Researcher: The surface this nanobody covers is a mostly helical face of an LYR motif-containing protein from a flowering plant.

Target: MAKGSGLIWATAEDLARNRPVVLSLYRQILRALNSPELPLGHAARLAKKAECRAIFIFGAEERSLHNIRDLVEAARHTLGLLNRGRLP

Starting binder: QVQLVESGGGVVQPGRSLRLSCAASGFTGSILYLGWYRQAPGKQRELVARIYSLFGATNYADSVKGRFTISRDNSKNTMYLQMNSLKPEDTAVYYCAARVFLGGPPDGLYWGQGTQVTVSS

Modelled complex:
């Protein structure tokens, strides 16, 4: 659905293409939050995981390509920091 | 009633700094991000910077990277844009914007009224 308008809705094909990427990033962030290299205690890890789950649950209902891209971009940036033992 | 109120705009000389503030109120849903957009006369509104709820991740337009810093205070209902090393091409109306998950305006963003930033000698 290519248009000159400022609003772009994801097609069924777009959603199918993006879903594996989004799910992979979600799983990787949850796994990264378990890393002993992070300066997080157990309660803080649970809180961060809950925050991550809430954001991706809301994002799963998203149909705007812009919002889906924003979520993916935020997830990739966050994962990069976590993999280096840093909190954002 | 959702409101975004900008402040801190003004006229400054090149190389100087300004700090913009955005007070957000009235949100009932979860915010995905808060951001700053700008629009110069005769041009399209463009993203300047945004800060996501996902662990406070930030994103900047290439033209401002290294000069501008977006931040959010402890309340999470006020955000700032620190603009250093201002250039004439930064002259624009700056808008605070918010994206919420599910619901919200048809274009997906709540907008403030805008604050003018003019960089000239």
């Amino acid at each position: 659905m290519a248009k000159g308008s400022g609003l772009i809705w994801a097609t069924a094909e777009d959603l199918a293409r993006n879903r594996p990427v989004v799910l992979s990033l979600y799983r990787q962030i949850l796994r990264a939050l378990n890393s002993p290299e992070l300066p997080l205690g157990h309660a803080a890890r649970l809180a961060k995981k809950a925050e991550c789950r809430a954001i991706f649950i809301f994002g799963a209902e998203e149909r705007s390509l812009h919002n889906i891209r924003d979520l993916v971009e935020a997830a990739r940036h966050t994962l990069g920091l976590l993999n280096r033992g840093r909190l954002p | 009633q959702v409101q975004l109120v900008e402040s801190g705009g003004g006229v400054v000389q090149p190389g100087r700094s300004l700090r913009l503030s955005c007070a957000a109120s009235g949100f009932t849903g979860s915010i995905l991000y808060l951001g700053w957009y700008r629009q110069a006369p005769g041009k399209q509104r463009e993203l300047v910077a945004r800060i996501y709820s996902l662990f406070g991740a930030t994103n900047y337009a290439d033209s401002v990277k290294g000069r501008f810093t977006i931040s959010r205070d402890n309340s999470k209902n006020t955000m700032y844009l620190q603009m250093n090393s201002l250039k004439p091409e930064d002259t624009a109306v700056y808008y605070c914007a918010a994206r919420v998950f599910l619901g919200g305006p048809p274009d997906g963003l709540y907008w403030g009224q805008g604050t003018q930033v003019t960089v000239s000698s």

Modeller: All structures and outcomes here are computed, and none is confirmed by experiment. Numbering runs sequentially along each chain, with no antibody scheme, and residues are the binder's unless called the target's. Each trial builds on the best design so far, the reference.

Researcher: Do R50H, L54H and L102W tend to improve or spoil binding?

Modeller: They tend to spoil predicted binding. In the reference, L54 in CDR2 touches target I55, L102 in CDR3 touches target F58 and E61, and R50 has no steady partner. The variant cannot be placed reliably, and no single change can be blamed.

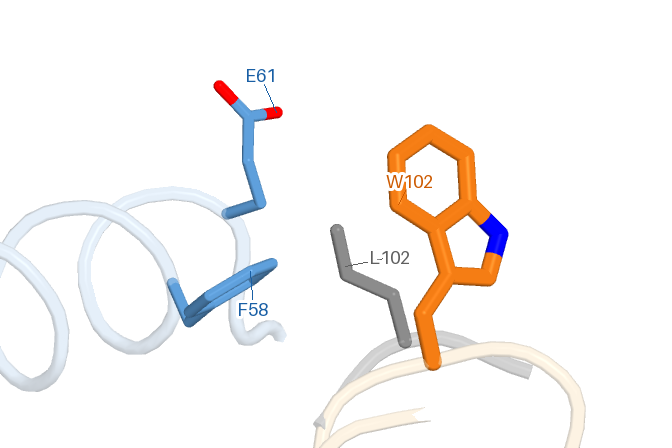
L102W overlaid on the reference pose near target F58 and E61, with the old side chain gray, the new orange and target residues blue. Dashes in these pictures mark polar contacts in a single prediction; a bond that most other predictions lack is treated as absent in the text.

Researcher: Would V100L and L102F strengthen the grip?

Modeller: No, the modelled grip weakens. V100 has no regular contact to lose, while L102 lies against target F58 and E61. Both side chains grow, but the resulting pose is too uncertain to explain the loss.

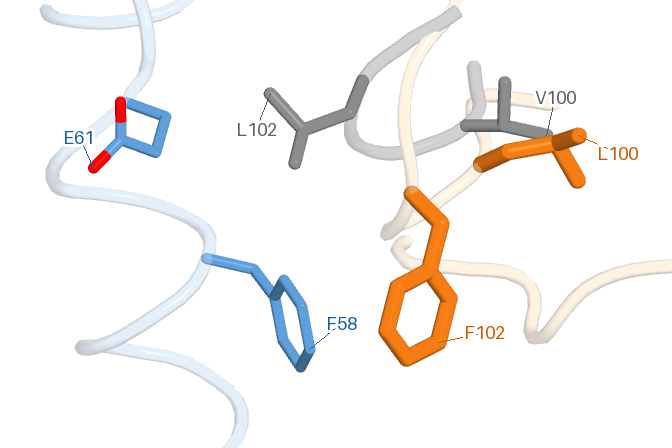
L102F and V100L with target F58 and E61.

Researcher: Should I expect R50N, N59Y and L102V to leave binding intact?

Modeller: Expect it to worsen. Only L102 of these three has steady target contacts beforehand, and no dependable pose shows what the replacements do.

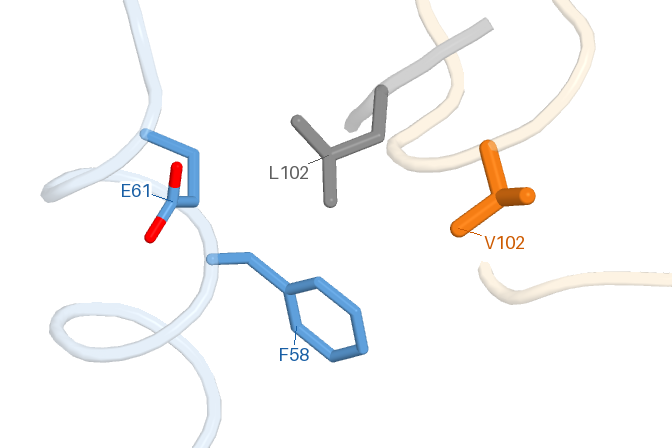
L102V overlaid on the reference pose beside target F58 and E61.

Researcher: Are L102F, G104P and L109A likely to hurt the interaction?

Modeller: No, it is predicted to stay about the same, so the reference stands. F102 keeps target F58 and E61 and adds target E62, including a backbone hydrogen bond. Positions 104 and 109 still lack steady partners.

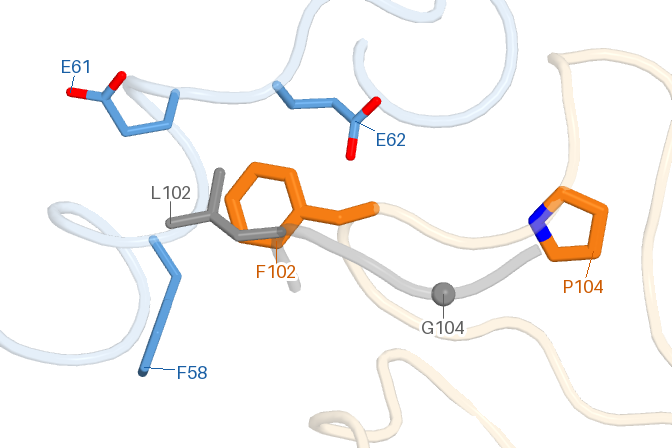
L102F and G104P with target F58, E61 and E62.

Researcher: Do R50Y, R99H and L102E improve binding or spoil it?

Modeller: They spoil it in the prediction, leaving no trustworthy pose. In the reference, R99 only grazes target N67. Glutamate at 102 might be repelled by target E61, though this trial does not isolate that.

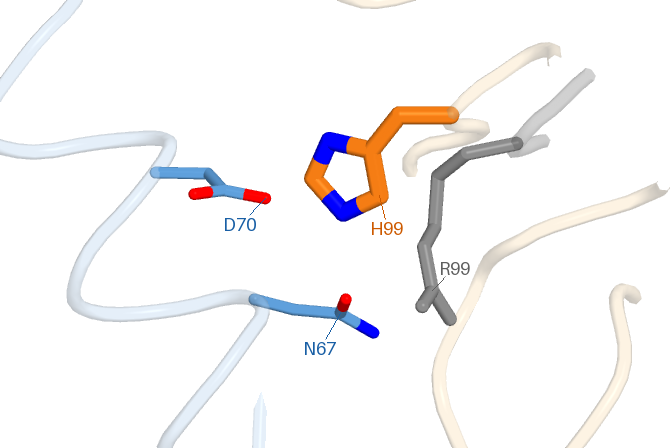
R99H with target N67 and D70.

Researcher: Would V100L alone tighten the hold?

Modeller: No, the predicted hold loosens and the pose becomes uncertain. Valine has no steady target partner here, so contacts don't explain it. This change could account for the earlier loss alongside L102F.

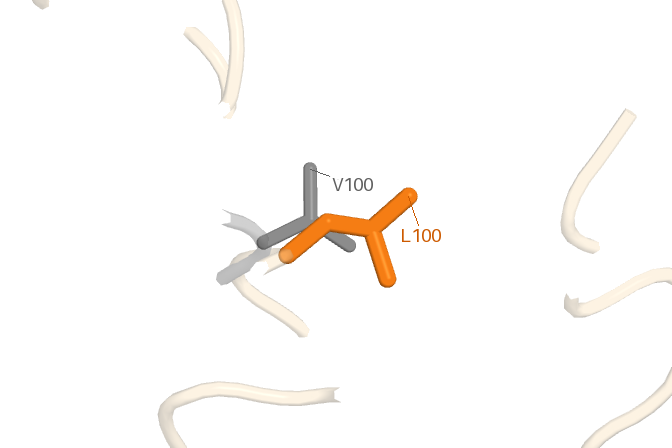
V100L overlaid on the reference pose, with no target residue close enough to draw.

Researcher: Should S53M and F55L leave binding intact or alter it?

Modeller: They leave computed binding roughly intact and are not kept. Position 53 brushes target E51 and I55 either way. L55 retains target K48, E51, T78 and P88, trades target I29 for L33, and adds a backbone hydrogen bond to target E51.

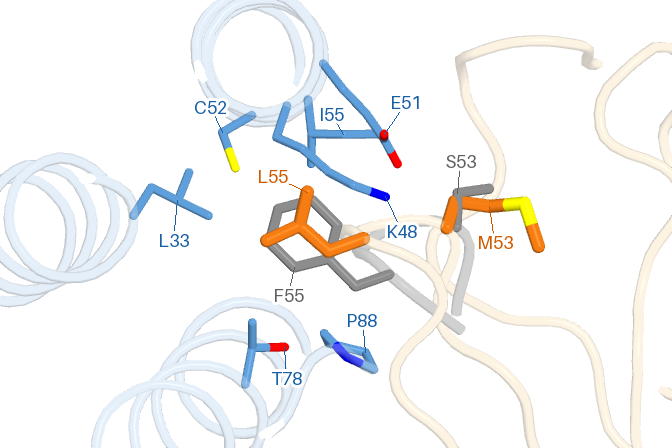
F55L and S53M with target L33, K48, E51, C52, I55, T78 and P88.

Researcher: Are S30L, F55L and A57W likely to hurt?

Modeller: No, they are predicted to help greatly, and this becomes the reference. In CDR1, S30 only skims target F58, whereas L30 rests on target I55 and F58. W57 lies against target A74, H77 and P88, where alanine makes only glancing contacts. The pose shifts, with L55 meeting target C52 and L54 gaining target F56.

Since F55L makes little difference alongside S53M, I suspect the larger side chains at 30 and 57 help by burying more nonpolar surface, but neither is isolated.

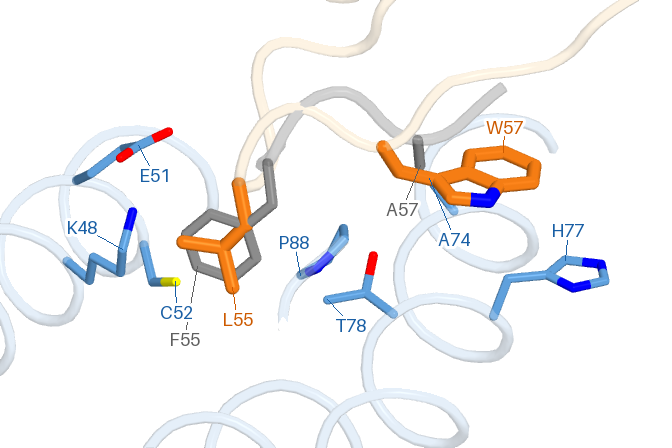
F55L and A57W with target K48, E51, C52, A74, H77, T78 and P88.

Researcher: Do L54Y, L55R and W57Y tend to improve or spoil that binding?

Modeller: They tend to spoil it, as modelled. In the reference, L54 covers target I55, F56, A74 and A75. The variant takes a different pose, in which Y54 and R55 sit at target F58 and Y57 has no steady partner. Added bulk and charge may suit the original, largely nonpolar patch poorly.

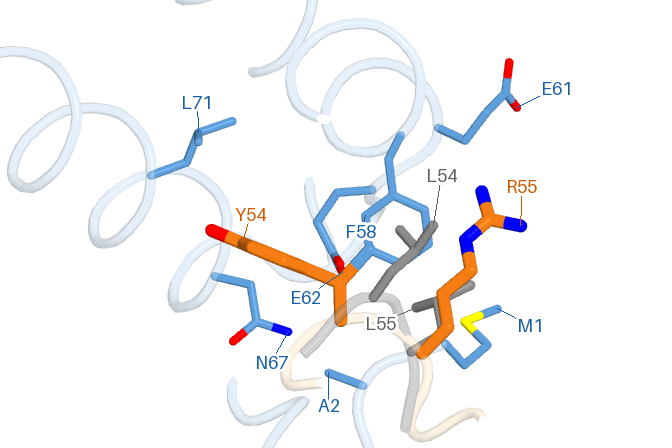
L54Y and L55R near target F58 and L71, with the old binder overlaid on the new pose.

Researcher: Would L55I strengthen the grip?

Modeller: No, the predicted grip weakens sharply. Leucine fits among target K48, C52, T78 and P88, while isoleucine yields no reliable pose. Both are hydrophobic and equal in size, so branching next to the backbone is the likely problem.

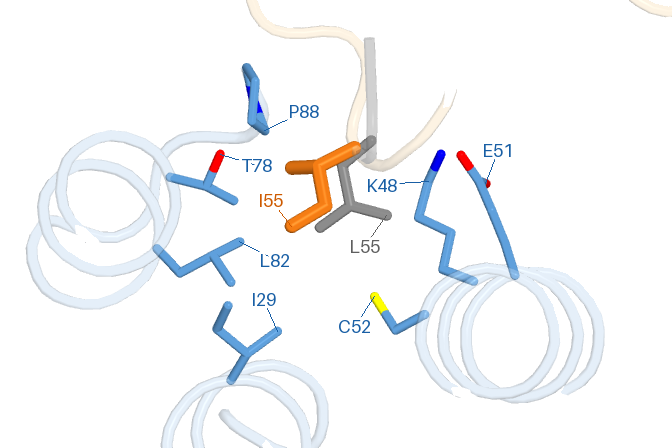
L55I overlaid on the reference pose among target K48, E51, C52, T78 and P88.

Researcher: Should I expect L102R to leave binding as it is?

Modeller: Expect it to improve, and arginine is carried forward. Like leucine, it touches target F58, E61 and E62, with a backbone hydrogen bond to the last. Elsewhere, L55 loses its hydrogen bond and F101 loses target L71. The contacts don't explain the gain, though positive charge may suit the two glutamates.

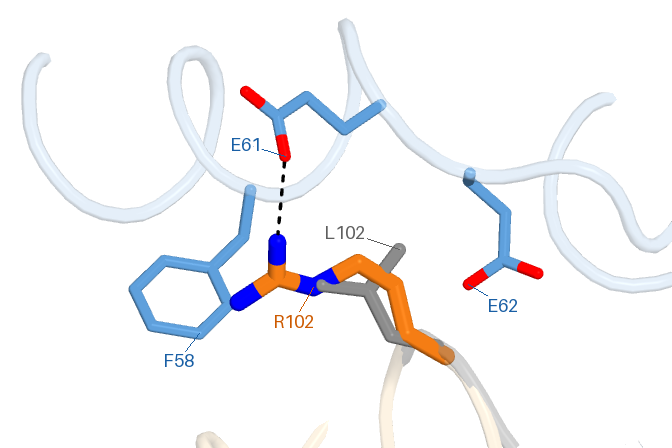
L102R with target F58, E61 and E62.

Researcher: Are R99H, G103Y and D107Q likely to harm the interaction?

Modeller: Yes, the predicted harm is large, and no credible pose remains. In the reference, R99 hydrogen bonds to target H66 and the backbone of target S5, while G103 and D107 make little or no contact. Histidine may be too short to replace arginine, but the other changes could contribute.

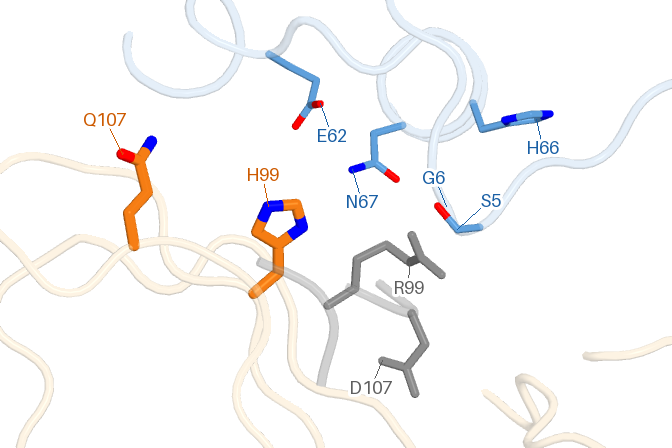
R99H and D107Q with target S5, G6, E62, H66 and N67.

Researcher: Do R50N, L54G and D107T tend to improve or spoil binding to the target?

Modeller: They spoil predicted binding badly, leaving no settled placement. In the reference, R50 forms a salt bridge with target D70, and L54 covers target F56, A74 and A75. Removing both the charge and the nonpolar side chain plausibly costs more than altering D107, which only grazes target G6.

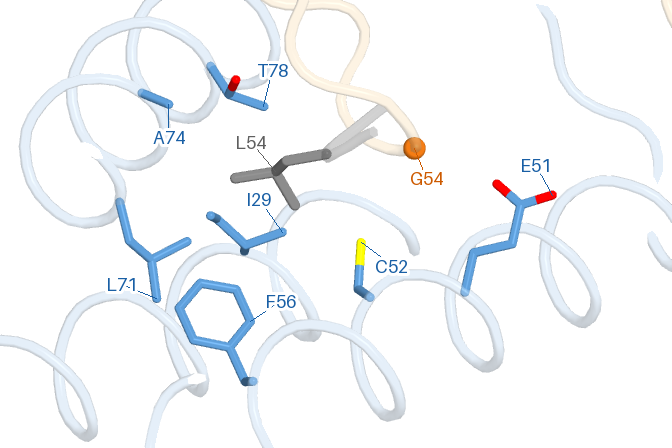
L54G overlaid on the reference pose near target C52, F56, L71 and A74.

Researcher: Would G29S, I31T and R99K strengthen the hold?

Modeller: Yes, the modelled hold strengthens, and all three enter the reference. K99 gives up arginine's hydrogen bonds to target S5 and H66 for a salt bridge with target D70. L32 gains target D70 and L71, S29 brushes target F58, and T31 has no steady partner. Lysine is a plausible contributor, but it is not tested alone.

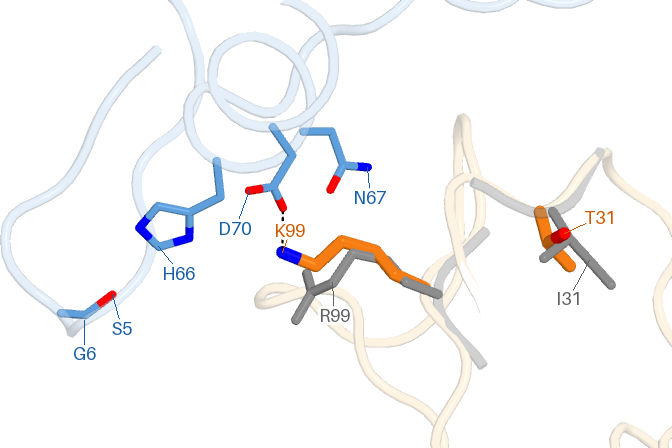
R99K and I31T with target S5, G6, H66, N67 and D70.

Researcher: Should L30S, W57A and V100L leave binding intact?

Modeller: No, expect it to become much worse. S30 loses target I55 and only skims target F58. A57 touches target T78 in place of tryptophan's broad patch, and L100 lacks valine's backbone hydrogen bond to target N67. Any of these losses could matter.

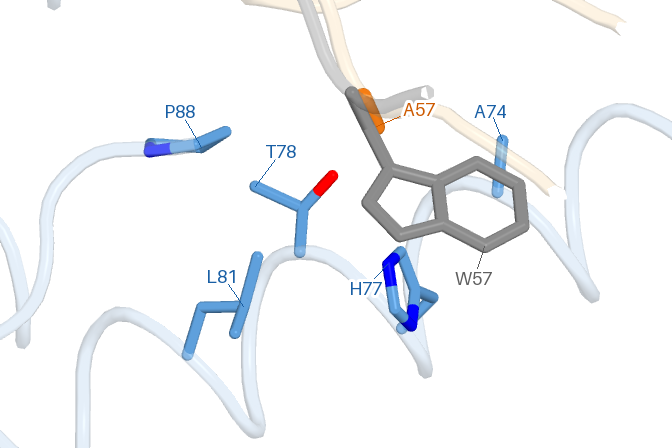
W57A with target A74, H77, T78, L81 and P88.

Researcher: Are W57A, K99R and R102G likely to hurt?

Modeller: Yes, they hurt predicted binding. A57 loses target A74 and H77, while R99 keeps the salt bridge to target D70. G102 keeps the backbone bond to target E62 but loses the reference's salt bridge to target E61. Both trials that replace W57 with alanine fare worse, suggesting that its ring matters.

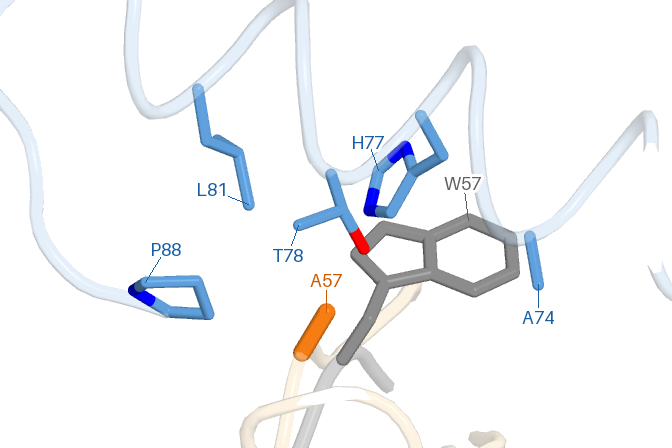
W57A beside target A74, H77, T78, L81 and P88.

Researcher: Do R102N and L109A tend to improve or spoil binding?

Modeller: They tend to improve it in the prediction, and both are kept. N102 loses target E61 but retains the backbone bond to target E62, and position 109 still has no steady contact. K99 exchanges its salt bridge for a hydrogen bond to target N67. These contacts don't explain the gain, but neither lost salt bridge appears essential.

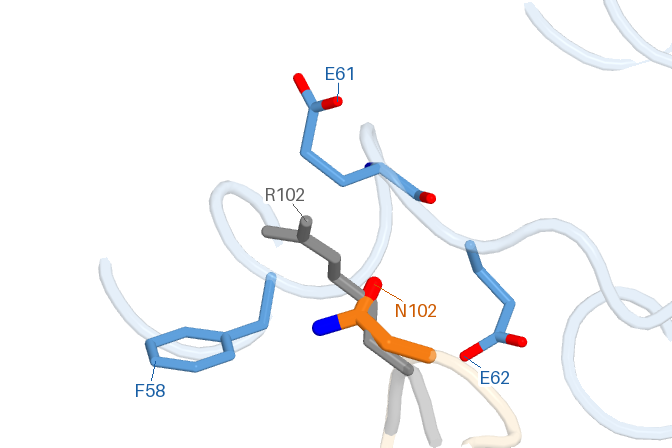
R102N with target F58, E61 and E62.

Researcher: Which design is best overall?

Modeller: This latest reference, predicted to bind far better than the start, with a confidently modelled interface. It carries G29S, S30L, I31T, F55L, A57W, R99K, L102N and L109A.

Final binder: QVQLVESGGGVVQPGRSLRLSCAASGFTSLTLYLGWYRQAPGKQRELVARIYSLLGWTNYADSVKGRFTISRDNSKNTMYLQMNSLKPEDTAVYYCAAKVFNGGPPDGAYWGQGTQVTVSS

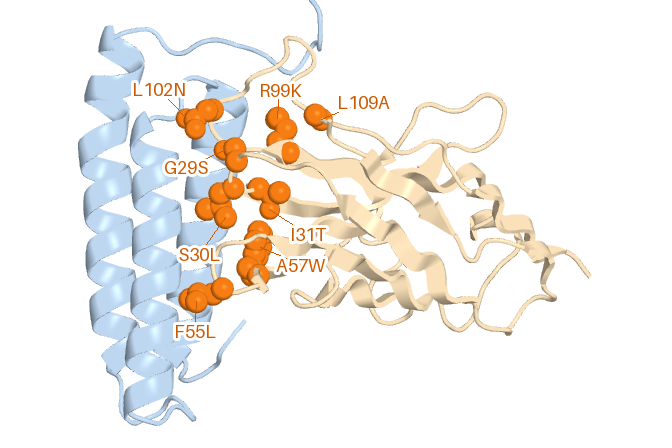
The final complex, with the target pale blue, the binder pale orange and side chains that differ from the start as orange spheres.

Researcher: What does this target want from a binder?

Modeller: The predictions favor broad nonpolar coverage. L30 and F101 cover target I55 and F58, L54 sits around target F56 and A74, and L55 meets target C52 and T78. The large W57 ring spans target A74, H77 and P88, with the binder's L32 and Y52 extending the packing.

They also favor polar partners alongside that patch: R50 for target D70, K99 and the V100 backbone for target N67, and a backbone bond from 102 to target E62, where asparagine serves without a charge.

They disfavor isoleucine at 55 and leucine at 100, each tested alone. With less certainty, because the changes come in groups, they argue against shrinking 30 or 57, replacing R50 or L54, and placing histidine at 99 or glutamate at 102.